# Shaping a minibinder against a JAB domain-containing protein

A surface that mixes exposed hydrophobic groups with charged side chains poses a double problem. A binder must cover the nonpolar patches closely while leaving nearby charges either paired or open to water. Here a 70-residue minibinder faces such a site, rich in lysine and arginine, on a JAB domain-containing protein from Cellvibrionaceae. All structures and binding effects are computational predictions, with no experimental measurement behind them.

Target sequence: MLEVIAKLPTEGILLIEEQAISIIESFKQDTPSATESAGVLIGEYRESQHIRIVDATKPCKYDRSTRFSFDRRSPQHQKSVLSAWRSSGNTQTWIGEWHTHPEDHPTPSSKDIYEWKKALPNRPMIMLIQGRKTRWIGISLKPEIICITDYLN

Starting binder: MRLKNEFGITKFYDIEDFADLVKEFDKESLEIILEIVLVSMELNKGDEEAMKELEEMKKAVIEQLKEVSQ

This is the structural model for those sequences.
């Protein structure tokens, strides 16, 4: 449940705060029957190159899931983003997405890559895949999807 | 100008499926969606393509709200 601090390909710093990590880790697919979970990441761009992630939304009503897929259908994800945007004085926004994989050490599937290229906006976005033991983190800097490897903690 | 999707309304939903999708939601959820669409329209003024899509979404939500409010 420690925060994540990493260097971005842009030479900026990625900070994912402990509360966001804690939420995501609570949805690990720890059992054979556990279904995939997903949500959005809420945070802010700082000083043009830094990214701070402060919150993650949870699976909720109207979302659909299987062992290997998640369909984020609920308007509550977007309402959470709107609430953060208003309460932060218009600095916090939708800054990424997270989902879980059932394996210990996840990497993105071809479906993950396809969905990201289809759905994510042209601004920098963080993607996080939570496995059972480790996580995969990347950044979308369209058209590129780049794995984050330069952890500082 | 491309759609500024601060809240992801068009990226969370396939616009082709939106009219059918809103039929599944209760009144509270539809009110949330309407709020998000209206804010998105304010943020995307000047983006003609985005505004066209957002107007279609707005119409679909309002129509469904009338159905569930009887």
């Amino acid at each position: 449940m420690l925060e994540v601090i990493a260097k971005l390909p842009t030479e900026g710093i990625l900070l994912i705060e402990e509360q966001a990590i804690s939420i995501i880790e609570s949805f690990k697919q720890d059992t054979p029957s556990a279904t995939e979970s997903a949500g959005v990441l809420i945070g802010e761009y700082r000083e043009s190159q830094h990214i701070r992630i402060v919150d993650a939304t949870k699976p909720c009503k109207y979302d659909r899931s299987t062992r290997f897929s998640f369909d984020r259908r609920s308007p509550q994800h977007q309402k959470s983003v709107l609430s953060a945007w208003r309460s932060s004085g218009n600095t916090q926004t939708w800054i990424g997405e997270w989902h879980t994989h059932p394996e210990d050490h996840p990497t993105p599937s071809s479906k993950d890559i396809y969905e990201w290229k289809k759905a994510l906006p042209n601004r920098p976005m963080i993607m996080l895949i939570q496995g059972r033991k480790t996580r995969w983190i990347g950044i979308s800097l369209k058209p590129e999807i780049i794995c984050i490897t330069d952890y500082l903690n | 100008m491309r759609l500024k999707n601060e809240f992801g309304i068009t990226k969370f939903y396939d616009i082709e499926d939106f009219a059918d999708l809103v039929k599944e939601f209760d009144k509270e959820s539809l009110e949330i969606i309407l709020e998000i669409v209206l804010v998105s329209m304010e943020l995307n003024k000047g983006d003609e393509e985005a505004m066209k899509e957002l107007e279609e979404m707005k119409k679909a939500v309002i129509e469904q709200l009338k159905e569930v409010s009887q």

Each trial mutates the working design, the best binder so far, and is compared with it.

## Trial 1: F12K

With F12K, the binder is predicted to bind far worse. Its loop residue F12 packs against target V40, Q78 and W94, whereas the lysine variant has no reliable pose. Replacing an aromatic ring with a charge probably suits this largely nonpolar patch poorly. The starting binder remains the working design.

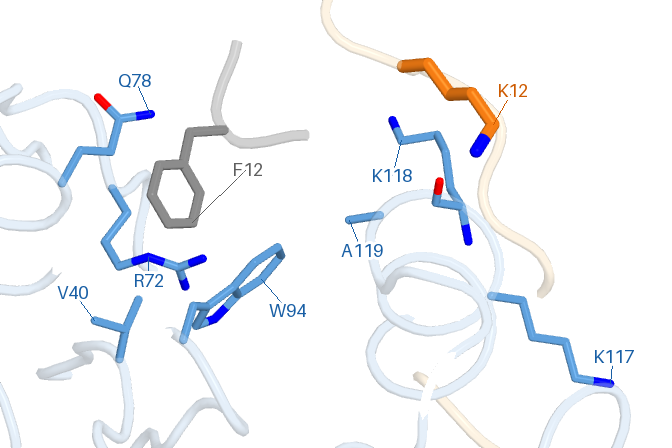
F12K overlaid on the earlier pose near target V40, Q78 and W94, with the old side chain gray, the new one orange and target residues blue. These views use one predicted model apiece and draw its polar contacts as dashes; the discussion ignores those that don't recur across predictions.

## Trial 2: F12W, F25M and E35F

Predicted affinity falls with F12W, F25M and E35F, which are discarded. Besides enlarging the ring at binder position 12, they replace loop residue F25, which rests on target Y62 and P75, and remove the charge pairing E35, in helix 3, with target K79 and R86. The variant's placement is too uncertain to show which change matters.

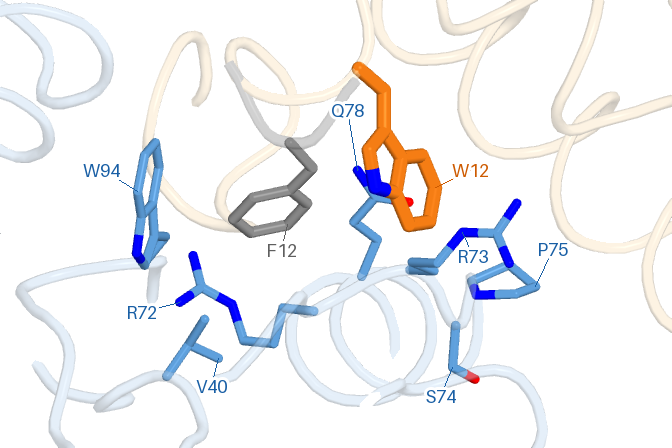
F12W overlaid on the earlier pose near target V40, Q78 and W94.

## Trial 3: Y13I, I33L and E35Q

The combination of Y13I, I33L and E35Q is predicted to bind worse and is set aside. Isoleucine loses the loop tyrosine's hydrogen bond to the backbone of target R73 and its packing on R73 and Q78. Neutral Q35 still touches target L82 but forms neither salt bridge. L33 keeps its contact with target P75, while binder F12 leaves target V40. The lost polar interactions plausibly contribute.

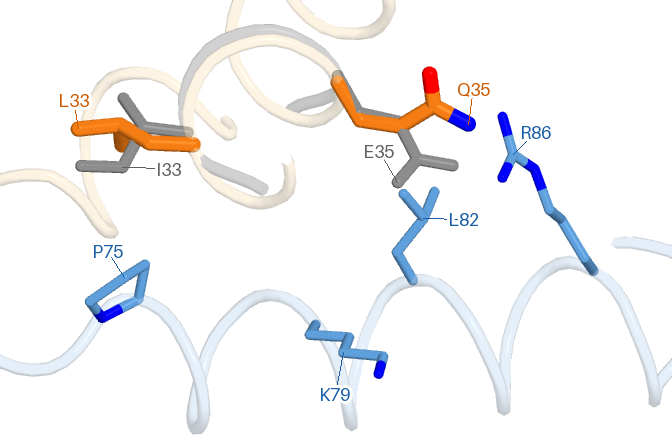
E35Q and I33L with target P75, K79, L82 and R86.

## Trial 4: L43M

L43M leaves predicted affinity about the same. Both side chains pack from helix 3 onto target W85, suggesting that this ring accepts either flexible, nonpolar partner. Binder S29 also gains contact with target P75, but the working design keeps leucine.

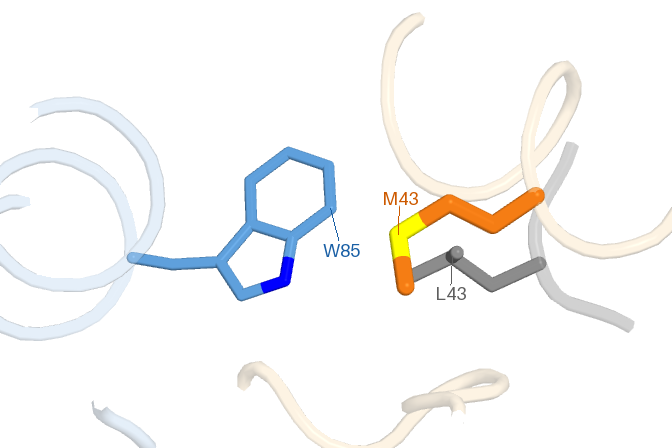
L43M beside target W85.

## Trial 5: I9G, I33S and I36V

Predicted affinity rises sharply with I9G, I33S and I36V. Binder I9 packs on target Q78, while its glycine replacement makes a backbone hydrogen bond to target R72. In helix 3, S33 only grazes target P75, and V36 keeps target Q78 but releases L82. Binder E6 loses its hydrogen bonds to target T93.

Smaller side chains may let the binder settle more comfortably, and glycine allows backbone angles that isoleucine resists. No mutation is isolated, so the credit belongs to the set. All three enter the working design.

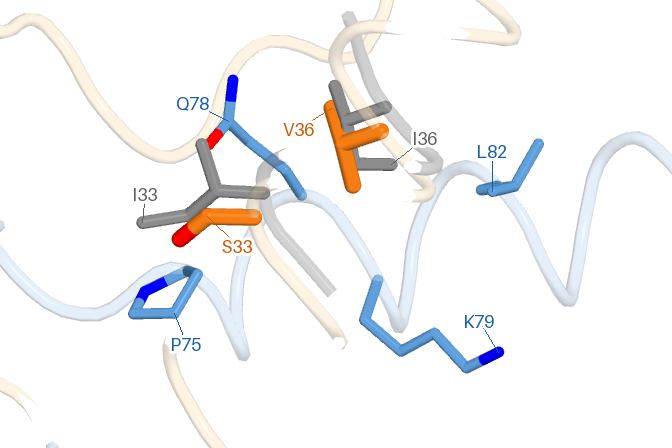
I36V and I33S with target P75, Q78, K79 and L82.

## Trial 6: F7W

The F7W variant is predicted to bind far worse and is dropped. Binder F7 reaches from its loop to target Q78, V81, L82 and W85. Tryptophan merely brushes Q78, and the binder shifts. The larger ring apparently cannot fit the space that phenylalanine fills.

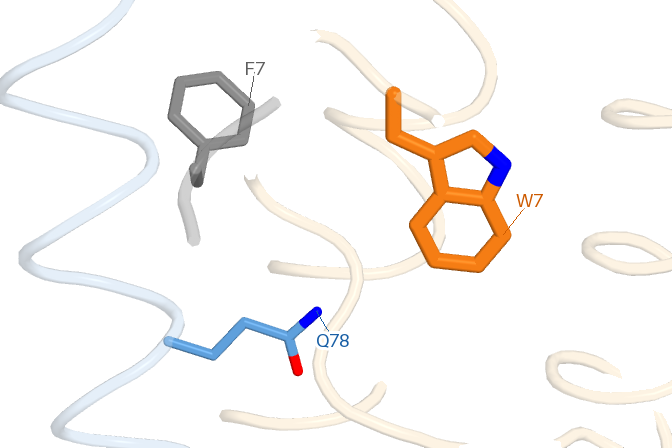
F7W near target Q78, with the old binder overlaid on the new pose.

## Trial 7: F7M, G9V and E24Y

F7M, G9V and E24Y together bring a large fall in predicted affinity. M7 touches target W85 and makes a backbone hydrogen bond to T93, but gives up the rest of the phenylalanine's packing. V9 loses the bond to target R72. In helix 2, Y24 barely reaches target Y62 and cannot replace the glutamate's salt bridges with target R64 and R73.

The pose moves, and binder E35 and L43 lose their packing on target L82 and W85. Any of these losses could matter, and the working design stands.

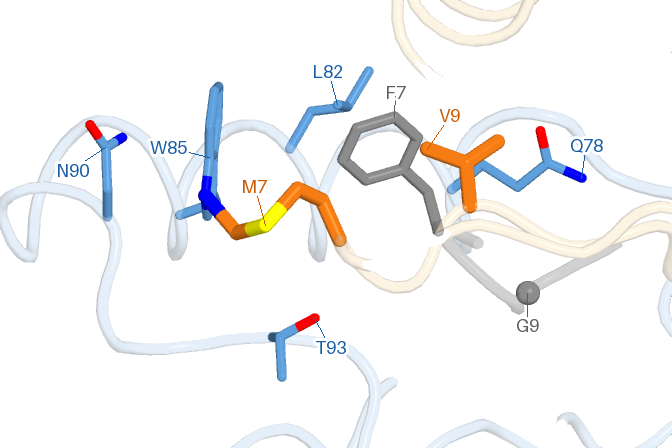
F7M and G9V near target Q78, L82, W85 and T93, with the old binder overlaid on the new pose.

## Trial 8: E6Q, F7M and L43F

With E6Q, F7M and L43F, predicted affinity falls and the mutations are not kept. Binder E6, in helix 1, now pairs with target R123; glutamine trades that salt bridge for packing on target Y45 and T93. F43 stays on target W85, but M7 makes only glancing contacts in a shifted pose. This again suggests that position 7 needs phenylalanine's shape, although three changes are involved.

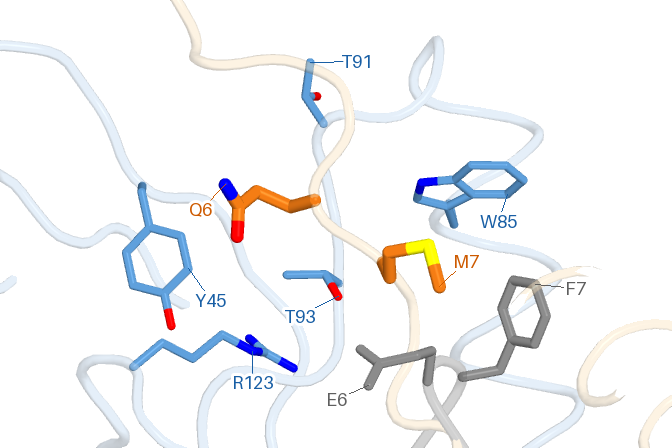
F7M and E6Q near target Y45, W85, T93 and R123, with the old binder overlaid on the new pose.

## Trial 9: N5M, L21Q and L43M

A binder carrying N5M, L21Q and L43M is predicted to bind worse, so the working design is unchanged. Position 5, in helix 1, goes from brushing target Q78 and W94 to brushing only W94. Q21, in helix 2, still lies against target R73, and M43 against W85. L43M was neutral earlier, which casts suspicion on the other two, but the contacts offer no clear explanation.

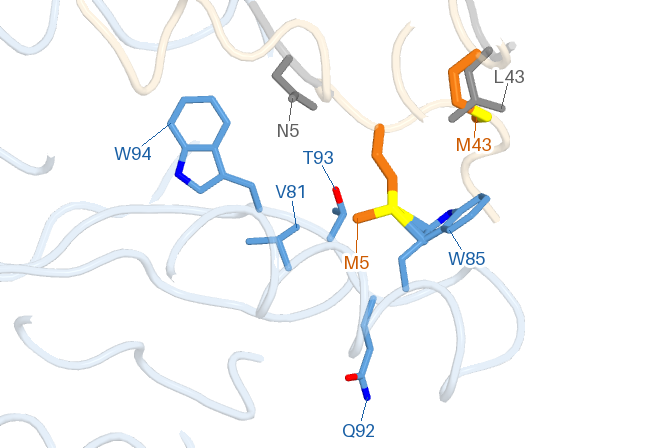
N5M and L43M near target W85 and W94, with the old binder overlaid on the new pose.

## Trial 10: G9D, L21G and E35N

Predicted affinity falls steeply for G9D, L21G and E35N, and the set is abandoned. No dependable pose emerges. The mutations replace the glycine bonded to target R72, strip away the leucine lying on target R73, and remove the charge paired with target K79 and R86. Glycine may also destabilize helix 2, but these effects cannot be separated.

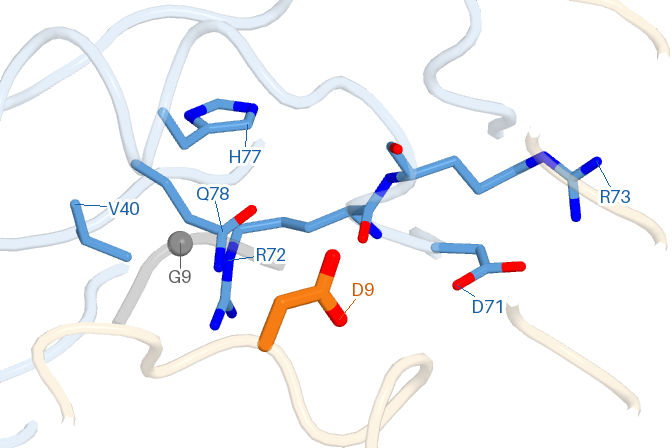
G9D overlaid on the earlier pose near target D71, R72, R73 and Q78.

## Trial 11: E6K

E6K alone is predicted to bind worse and is not adopted. The salt bridge to target R123 disappears, and lysine only skims target W85. As the binder shifts, its M1 and R2 reach target E47 and E44, respectively, while its F7 loses target V81 and L82. Reversing a charge near an arginine may dislodge this end of the binder.

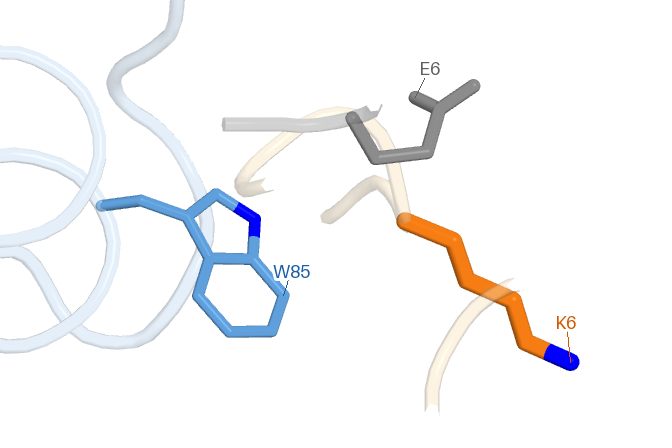
E6K near target W85, with the old binder overlaid on the new pose.

## Trial 12: N5D, T10F and D14T

Together, N5D, T10F and D14T are predicted to bind better, and they join the working design. Loop residue T10 lightly touches target R72, R73 and Q78, whereas F10 packs against Q78. D5, like N5, only grazes target Q78 and W94, and position 14 has no stable contact before or after. The added aromatic packing is a plausible cause, though it is not tested alone.

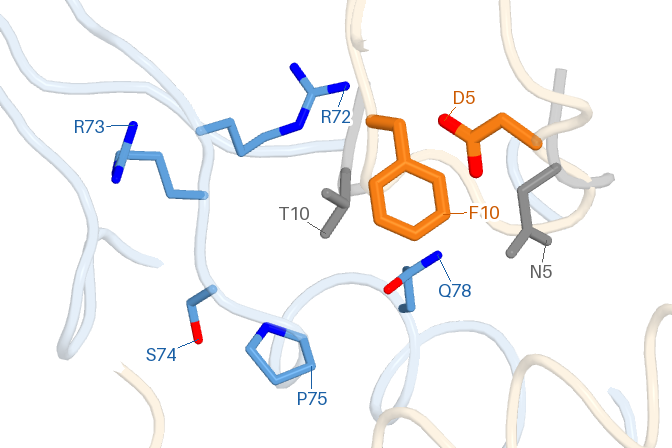
N5D and T10F with target R72, R73 and Q78.

## Trial 13: E6K, F12K and I15P

E6K, F12K and I15P produce a large drop in predicted affinity and are rejected. The variant cannot be placed with confidence. In the working design, E6 now barely meets target W94, and neither F12 nor I15, in helix 2, holds a steady contact. Lost contacts therefore explain little; added positive charge or an altered binder shape may be responsible.

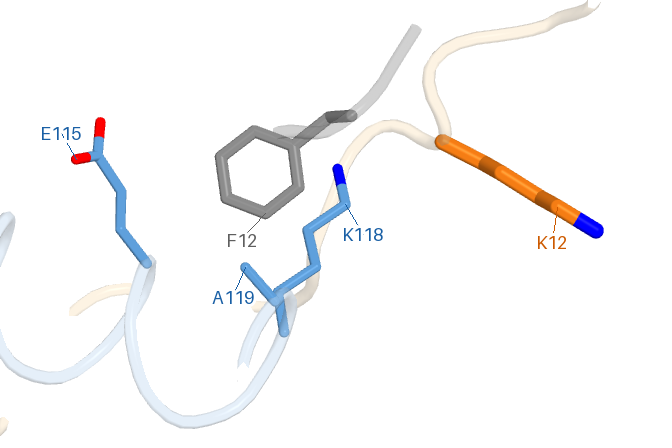
F12K overlaid on the earlier pose near target E115, K118 and A119.

## Trial 14: D17E

Predicted affinity rises with D17E, which is carried forward. Neither side chain at this helix 2 position touches the target consistently, although binder S29 gains packing on target P75. That contact also appeared without benefit in trial 4. Glutamate favors helices more than aspartate does, so the effect may come through the binder's own structure.

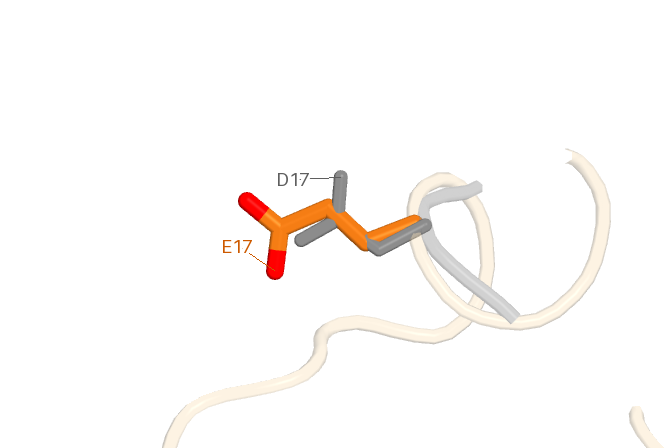
D17E, with no target residue close enough to be drawn.

## Trial 15: E6K, F12K and I15P

Applied to the updated working design, E6K, F12K and I15P are again predicted to bind far worse and are left out. Binder F12 now packs on target K118, and E6 skims target T93, W94 and R123. None of the three replacements holds a stable contact. The pose shifts, and binder E24 loses its salt bridge to target R64. Repulsion from the target's basic residues is a possible cause.

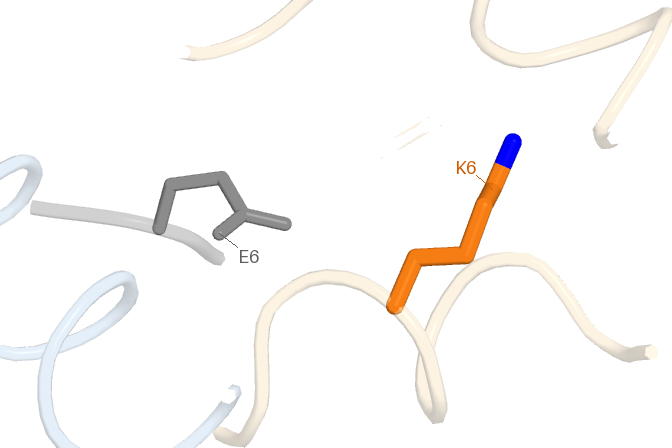
E6K, with the old binder overlaid on the new pose and no target residue close enough to be drawn.

## Trial 16: I15P

On its own, I15P is predicted to bind about as well as the working design, which retains isoleucine. Neither residue has a lasting target contact, and binder E6 gains a salt bridge to target R123. Proline's tolerance here points to the two lysines as the likely problem in the previous trial.

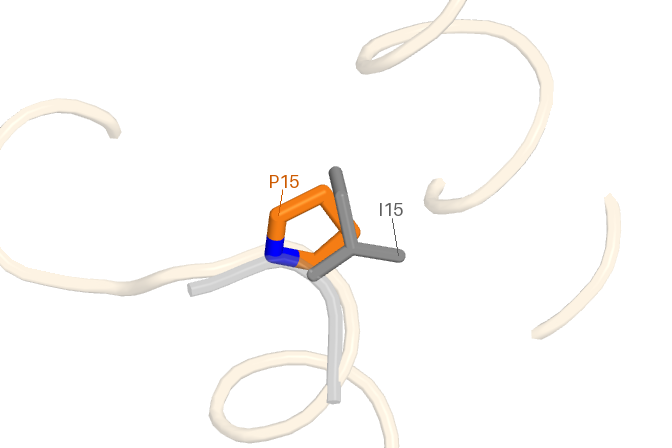
I15P, with no target residue close enough to be drawn.

## Trial 17: E6K, F12K and S40T

The variant with E6K, F12K and S40T is predicted to bind far worse and is not retained. K6 makes a backbone hydrogen bond to target T93, but K12 loses the packing on target K118 and scarcely reaches D71. Position 40, in helix 3, has no steady contact either way. New contacts from binder S29 to target Y62 and Q76 do not compensate. The lysines, each unfavorable alone earlier, are again the likely cause.

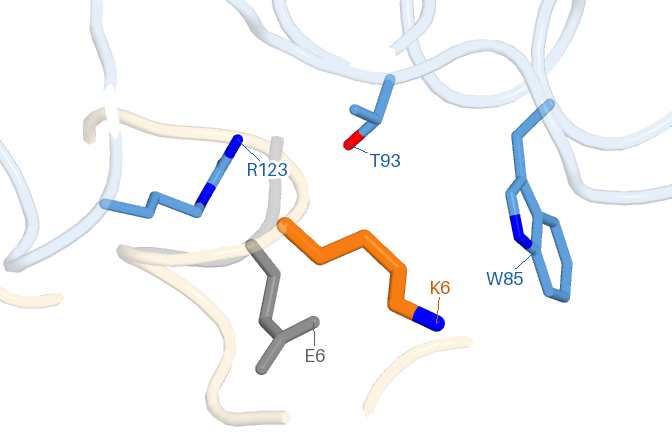
E6K with target W85, T93 and R123.

## The final design

The best design comes from trial 14 and combines N5D, I9G, T10F, D14T, D17E, I33S and I36V. It is predicted to bind far better than the starting binder, with a confidently modelled interface.

Final binder: MRLKDEFGGFKFYTIEEFADLVKEFDKESLEISLEVVLVSMELNKGDEEAMKELEEMKKAVIEQLKEVSQ

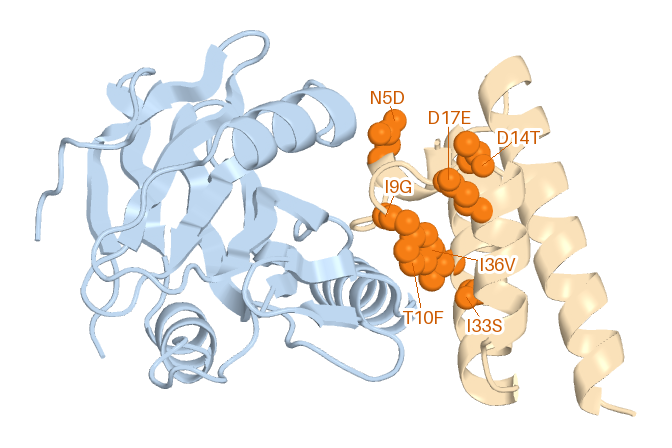
The final complex, with the target pale blue, the binder pale orange and side chains that differ from the start shown as orange spheres.

## What this target wants from a binder

The predictions favor close nonpolar packing along the target helix running from P75 to R86. Binder F7 covers target Q78, V81, L82 and W85, supported by F10 and V36 on Q78, V39 on L82, and leucine or methionine at position 43 on W85. Binder F25 and I32 cover target P75. Glycine at binder position 9, whose backbone bonds to target R72, is favored together with small side chains at 33 and 36.

Around this core, the modelled interface pairs acids with the target's bases: binder E24 with R64 and R73, D26 with K61, and E35 with K79 and R86. Binder Y13 adds a hydrogen bond to target D71. The predictions argue against lysine at binder positions 6 and 12, against replacing F7 even with another hydrophobic residue, and, less directly, against removing the acids at 24 and 35.